Client: One tyrosine stands out at this site, the only residue contributed by a strand to a mostly helical surface. It belongs to a thioredoxin family protein from Campylobacter hepaticus, and the binder is a nanobody.

The target sequence, possibly a single domain, is: MVKVLGLGCISCKTLYVKLQKLIEELNLDVKLIYITDLKLIASYNITTMPILIINEKVICYGRIPNDEKLKEFVLNNIKK

The starting nanobody, numbered sequentially along its chain, is: QVQLAETGGGLVQPGGARTLSCAASESILDFVLMGWYRQAPGKPRELVAEIYLEGEINYGDSLKGRFTISRDNAANTVNLQMNNLAPEDTALYYCNAIRFEDGEVLDYWGQGTQVTVSS

Structure prediction before any mutation:
Amino acid sequence: MVKVLGLGCISCKTLYVKLQKLIEELNLDVKLIYITDLKLIASYNITTMPILIINEKVICYGRIPNDEKLKEFVLNNIKK
Amino acid sequence: QVQLAETGGGLVQPGGARTLSCAASESILDFVLMGWYRQAPGKPRELVAEIYLEGEINYGDSLKGRFTISRDNAANTVNLQMNNLAPEDTALYYCNAIRFEDGEVLDYWGQGTQVTVSS
């Protein structure tokens, strides 16, 4: 499960689109969701969005990783 | 609803240059990603160039630095400058635009414009 937490910022939308393209290109069997629930986002105690979560683990926040790093994050974390 | 119109195609001599323009029926600033794809007869569609709203640009692997994508906010167009064209660049060139709305990625395509490089 890959989650992007954000309130509609351009960076948040960009991260989501990059993840969807990556999942499709690699034909990964993983669900991608976008979460805008303010209470849920606040529960992570992270004030800088976007927030990338893979399998319930916060992977990064505040900035979009470059494409190579993003691919590494997805592939390394969707298995476990 | 959203319409993308490509212009600038046609017949070009080898080594020539051409600029393609994609005009959108809505502001190009509403799209997270816009780009150009091409498809030659009997081949799969391939990425030529794309530009994110935040300014990041990616090019397809086979273009050898001959193509440049840019956004013209005043004209409301996304443009593809093609230089040193060769017969292998002959293809139908498509404009693509991506909107993110309510948790969904919405994908829009133009009808395409033909670029033909004579041999």

How do they meet?

Consultant: That tyrosine is the target's Tyr34, which the binder's Phe100 touches along with Lys13 and Tyr16. The binder's Val32 and Ile98 lie against the target's Val17, while its Glu50 and Glu56 pair with Lys21 and Lys18. All structures and binding effects here are computed, not measured, and may be mistaken.

Client: What does N58H do in CDR2?

Consultant: Computed binding stays about level. The binder's Asn58 only grazes the target's Asp67, whereas histidine hydrogen-bonds to it. That bond brings no evident gain, so the starting design stays.

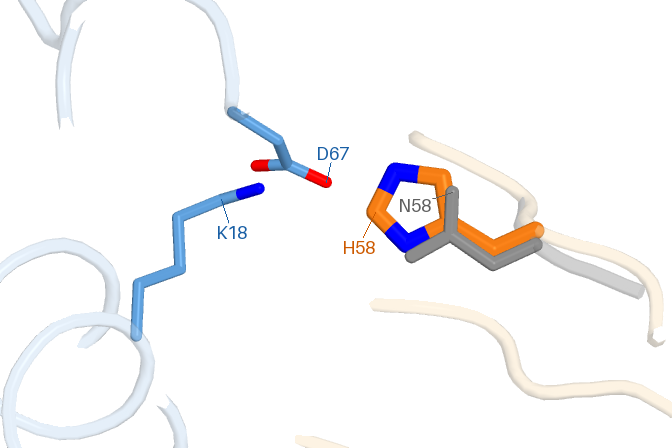
N58H near the target's Lys18 and Asp67, with the old side chain gray, the new one orange and target residues blue. In every panel, a dashed line is a polar contact in that particular model; some don't hold up in repeat predictions, and the text doesn't count them.

Client: And E56D+N58G, in the same loop?

Consultant: Predicted binding is essentially unchanged. Aspartate keeps the salt bridge to the target's Lys18 and sheds glutamate's close approach to the like-charged Asp67. Glycine makes no lasting contact, and the binder's Glu54 loses its hydrogen bond to the target's Ser11. Gains and losses may cancel, and neither mutation is kept.

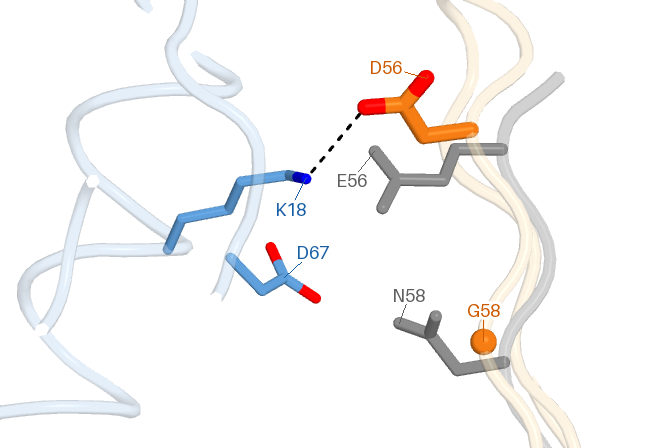
E56D+N58G with the target's Lys18 and Asp67.

Client: How about E54D+G103R?

Consultant: This variant is predicted to bind more weakly. In CDR2, Glu54 rests on the target's Ile10 and hydrogen-bonds to Ser11, while Gly103 in CDR3 brushes the target's Tyr16. The variant has no reliable placement, so its contacts are unknown. Aspartate may be too short or arginine too bulky, but the trial cannot separate them.

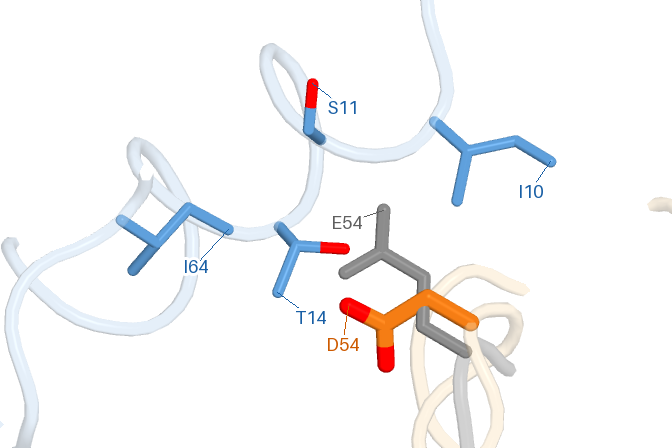
E54D with the target's Ile10, Ser11, Thr14 and Ile64.

Client: What happens with L53I?

Consultant: There is little change in computed binding. Leu53 in CDR2 sits against the target's Ile10, while isoleucine only skims Ile10 and Thr14. The site seems to tolerate either hydrophobic shape, and leucine stays.

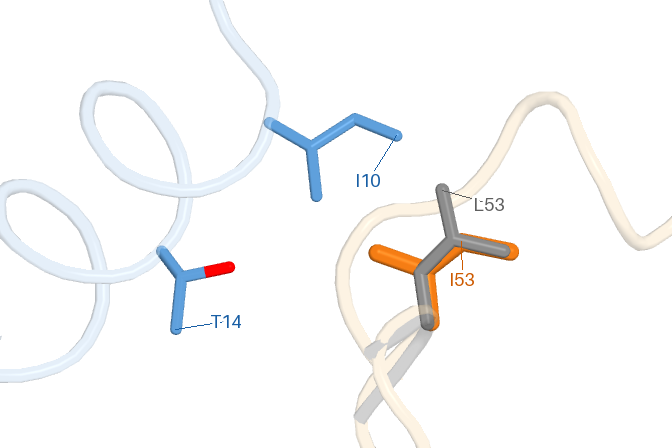
L53I beside the target's Ile10 and Thr14.

Client: What about E56L?

Consultant: Computed binding goes down, and the model cannot place the nanobody with confidence. Leucine removes the negative charge near the target's Asp67, but it cannot form Glu56's salt bridge to Lys18. A position between two charged residues probably needs a polar group.

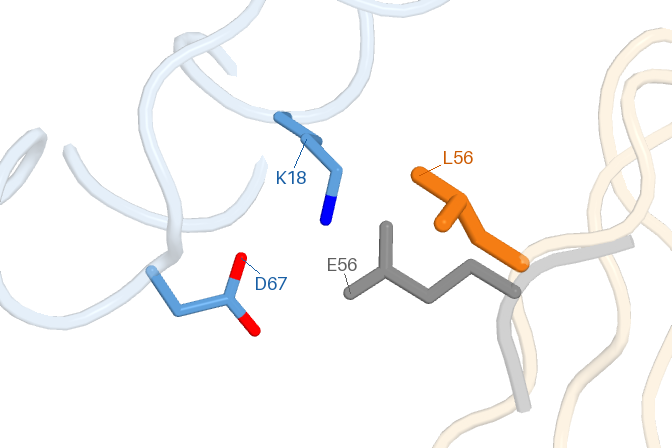
E56L with the target's Lys18 and Asp67.

Client: And E56Q+N58R?

Consultant: The pair is predicted to bind more tightly, and it becomes the best design so far. Gln56 hydrogen-bonds to the target's Lys18 and Asp67, replacing both a salt bridge and a repulsion. That suits a neutral amide, which can both donate and accept hydrogen bonds. Arg58 trades asparagine's faint contact with Asp67 for a salt bridge to the target's Glu25, though it also nears the positive Lys21. Either mutation, or both, could supply the gain.

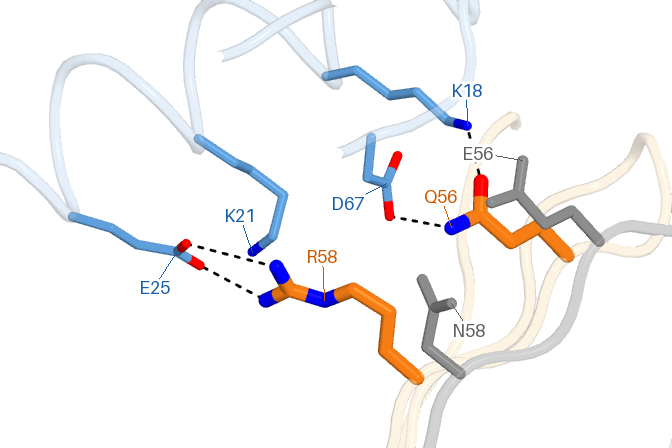
E56Q+N58R among the target's Lys18, Lys21, Glu25 and Asp67.

Client: On that background, what does L53N+G103S do?

Consultant: It is predicted to bind more weakly than the best design so far. Asn53 still meets the target's Ile10, but a polar amide is probably a poorer partner than leucine. Ser103 grazes the target's Tyr34, where glycine grazes both Tyr16 and Tyr34. The binder's Glu54 also gains a salt bridge to Lys18 while losing its hold on Ile10 and its hydrogen bonds to Ser11. That shift may contribute, though neither mutation can be singled out.

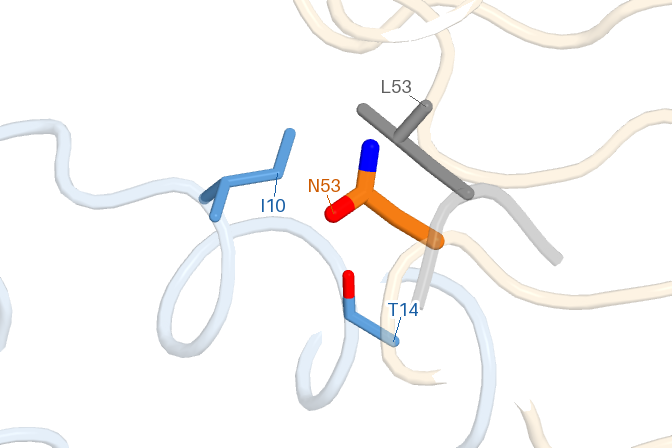
L53N beside the target's Ile10 and Thr14.

Client: How does V32N+L53R fare?

Consultant: Computed binding goes down sharply, with no dependable arrangement of the complex. Val32 in CDR1 nestles against the target's Lys13, Thr14 and Val17, and Leu53 covers Ile10. Both mutations put polar groups at largely nonpolar contacts, which plausibly explains their joint cost.

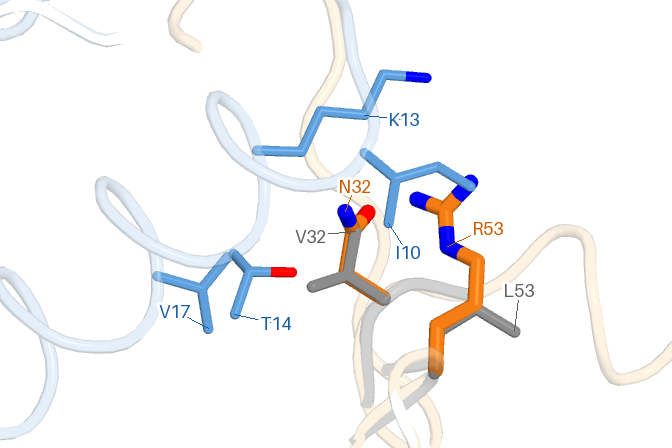
V32N+L53R laid onto the earlier design's pose, with the target's Ile10, Lys13, Thr14 and Val17.

Client: What about Y52T+E54G in CDR2?

Consultant: The variant is predicted to bind far more weakly, and its position on the target is uncertain. The binder's Tyr52 lies across the target's Thr14 and Lys18. Its Glu54 touches Ile10 and Thr14 and hydrogen-bonds to Ser11, including the backbone. Shrinking both probably strips away much of the loop's contact surface, and glycine may also loosen the loop.

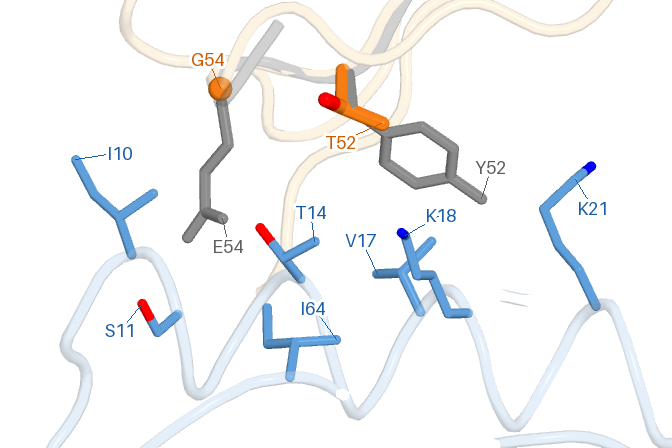
Y52T+E54G laid onto the earlier design's pose, with the target's Ile10, Ser11, Thr14, Val17, Lys18, Lys21 and Ile64.

Client: And F100Y in CDR3?

Consultant: Computed binding goes down steeply. Phe100 fits against the target's Lys13, Tyr16 and Tyr34, but the tyrosine variant yields no trustworthy complex. The only addition is a hydroxyl, which may lack room or a hydrogen-bonding partner. There are no new contacts to confirm either explanation.

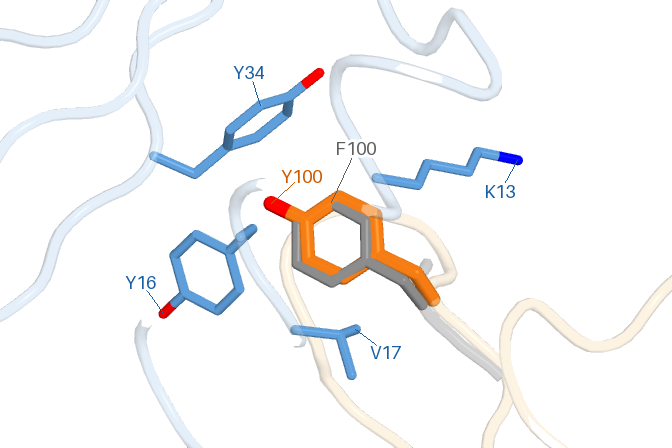
F100Y laid onto the earlier design's pose, with the target's Lys13, Tyr16, Val17 and Tyr34.

Client: What does D107R do, further along CDR3?

Consultant: With this mutation, the nanobody is predicted to bind more tightly. Asp107 has no consistent contact with the target, whereas arginine forms a salt bridge with the target's Glu24. A longer side chain of opposite charge seems to put an idle position to use. It joins Gln56 and Arg58 in the best design so far.

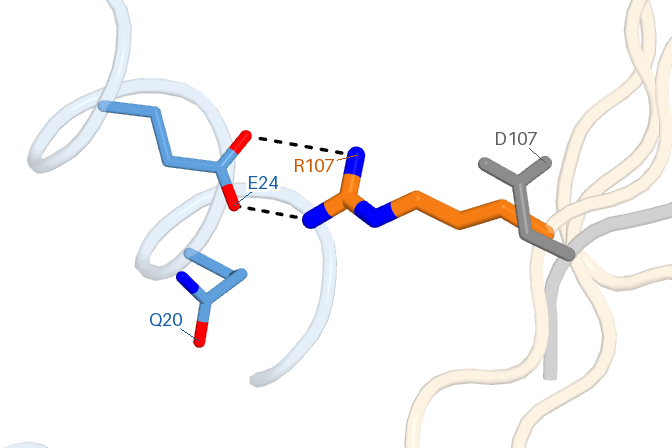
D107R near the target's Gln20 and Glu24.

Client: How about E50R+F100I?

Consultant: Computed binding goes down by a wide margin, and no convincing placement emerges. Glu50 in CDR2 forms a salt bridge with the target's Lys21, which arginine would be expected to repel. Isoleucine remains hydrophobic but lacks the flat ring that Phe100 lays against the target's Lys13, Tyr16 and Tyr34. Either change could account for the loss.

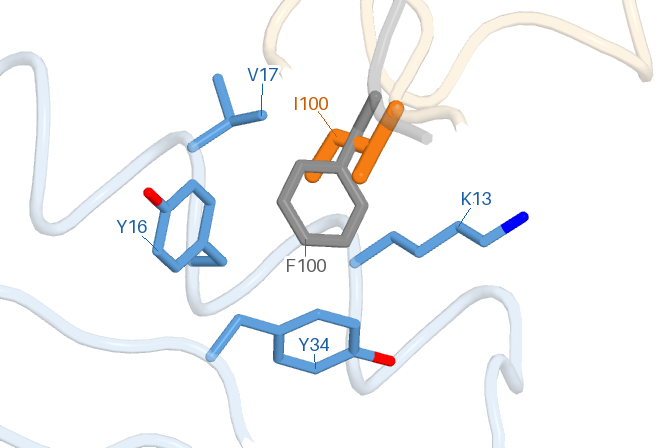
F100I with the target's Lys13, Tyr16, Val17 and Tyr34.

Client: And R58L?

Consultant: That design is predicted to bind more weakly. Leucine escapes the like charge of the target's Lys21, but gives up the salt bridge to Glu25 and merely brushes Asp67. Two other links also disappear: the hydrogen bond from the binder's framework Tyr37 to Lys21, and the bridge from its Arg107 to Glu24. Arginine therefore outperforms leucine here, perhaps partly by steadying neighboring contacts, and it stays.

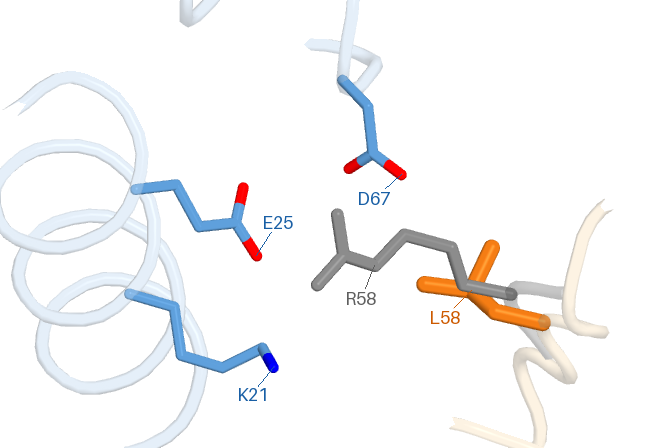
R58L with the target's Lys21, Glu25 and Asp67.

Client: What comes of G103A+R107K?

Consultant: Computed binding holds roughly steady. Alanine settles against the target's Tyr34, where glycine only skims Tyr16 and Tyr34, and lysine preserves arginine's salt bridge to Glu24. This suggests that either positive side chain can serve at 107. The best design so far keeps Gly103 and Arg107.

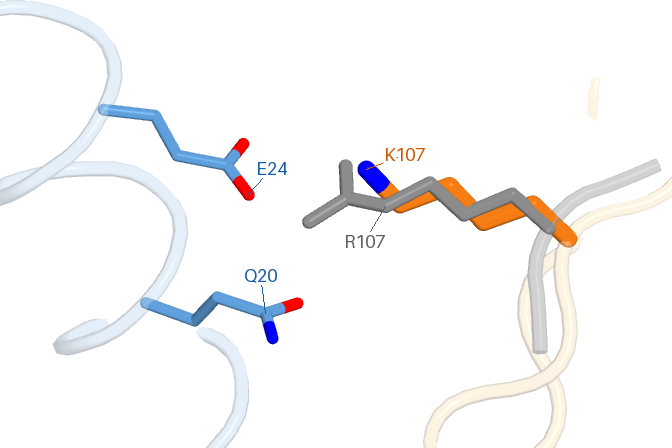
R107K near the target's Gln20 and Glu24.

Client: What about F100N?

Consultant: It is predicted to bind much more weakly, and the model finds no secure way to seat it. A small polar amide cannot reproduce Phe100's broad contact with the target's Lys13, Tyr16 and Tyr34. Taken with the tyrosine result, this suggests that the position needs both the ring's size and its nonpolar edge.

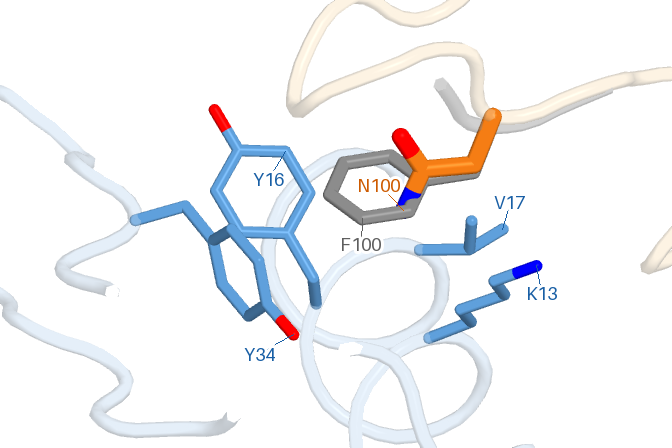
F100N laid onto the earlier design's pose, with the target's Lys13, Tyr16, Val17 and Tyr34.

Client: And V105F in CDR3?

Consultant: Computed binding goes up, and the mutation is kept. Val105 touches the target's Tyr16 and Gln20, while phenylalanine leaves Gln20 and spans Lys13, Tyr16, Val17 and Tyr34. The binder's Leu33 and Tyr52 also gain contact with Val17. In exchange, its Phe100 loses Tyr16 and its Glu50 nears the like-charged Glu25. Fuller coverage of the hydrophobic patch probably outweighs those costs.

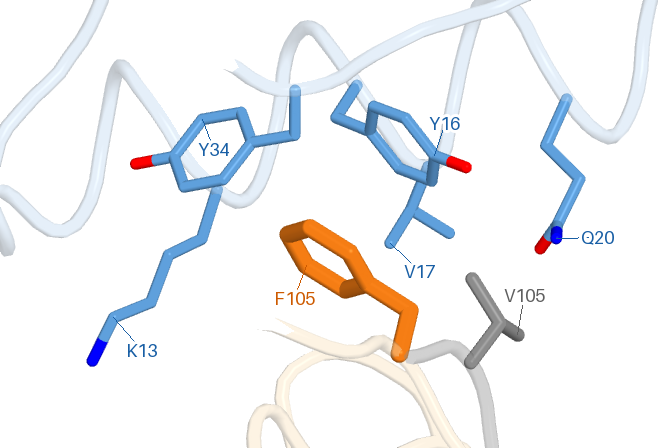
V105F among the target's Lys13, Tyr16, Val17, Gln20 and Tyr34.

Client: Which design is best overall?

Consultant: The one carrying E56Q+N58R+V105F+D107R. It is predicted to bind far more tightly than the start, although its modelled interface is only moderately certain.

Its sequence is: QVQLAETGGGLVQPGGARTLSCAASESILDFVLMGWYRQAPGKPRELVAEIYLEGQIRYGDSLKGRFTISRDNAANTVNLQMNNLAPEDTALYYCNAIRFEDGEFLRYWGQGTQVTVSS

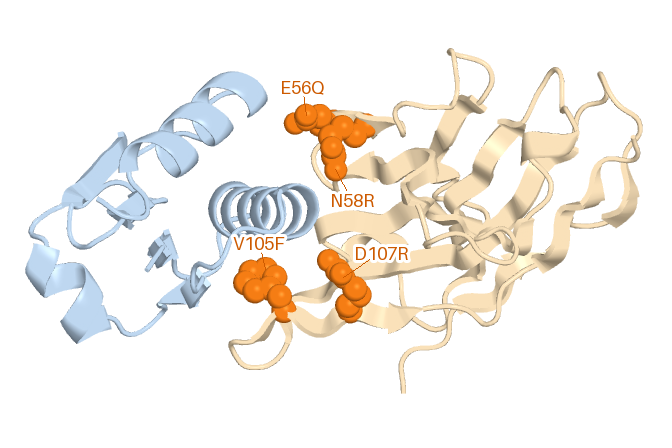
The whole final complex, with the target pale blue, the binder pale orange and side chains that differ from the start as orange spheres.

Client: So what does this target want from a binder?

Consultant: The predictions favor nonpolar coverage of the patch formed by the target's Lys13, Tyr16, Val17 and Tyr34, with phenylalanine at binder positions 100 and 105. Around it, they favor matched polar partners: a positive side chain at 107 for Glu24, arginine at 58 for Glu25, and, alongside that arginine, glutamine at 56 for Lys18 and Asp67. Leucine or isoleucine suits position 53, beside the target's Ile10.

They also support keeping the binder's Val32, Glu50, Tyr52 and Glu54, although the evidence there comes only from paired mutations. The clearest things to avoid are leucine at 56 or 58, and tyrosine or asparagine at 100. Less certainly, the predictions disfavor polar replacements at 32 and 53, smaller side chains at 52 and 54, and a positive charge at 50, facing the target's Lys21.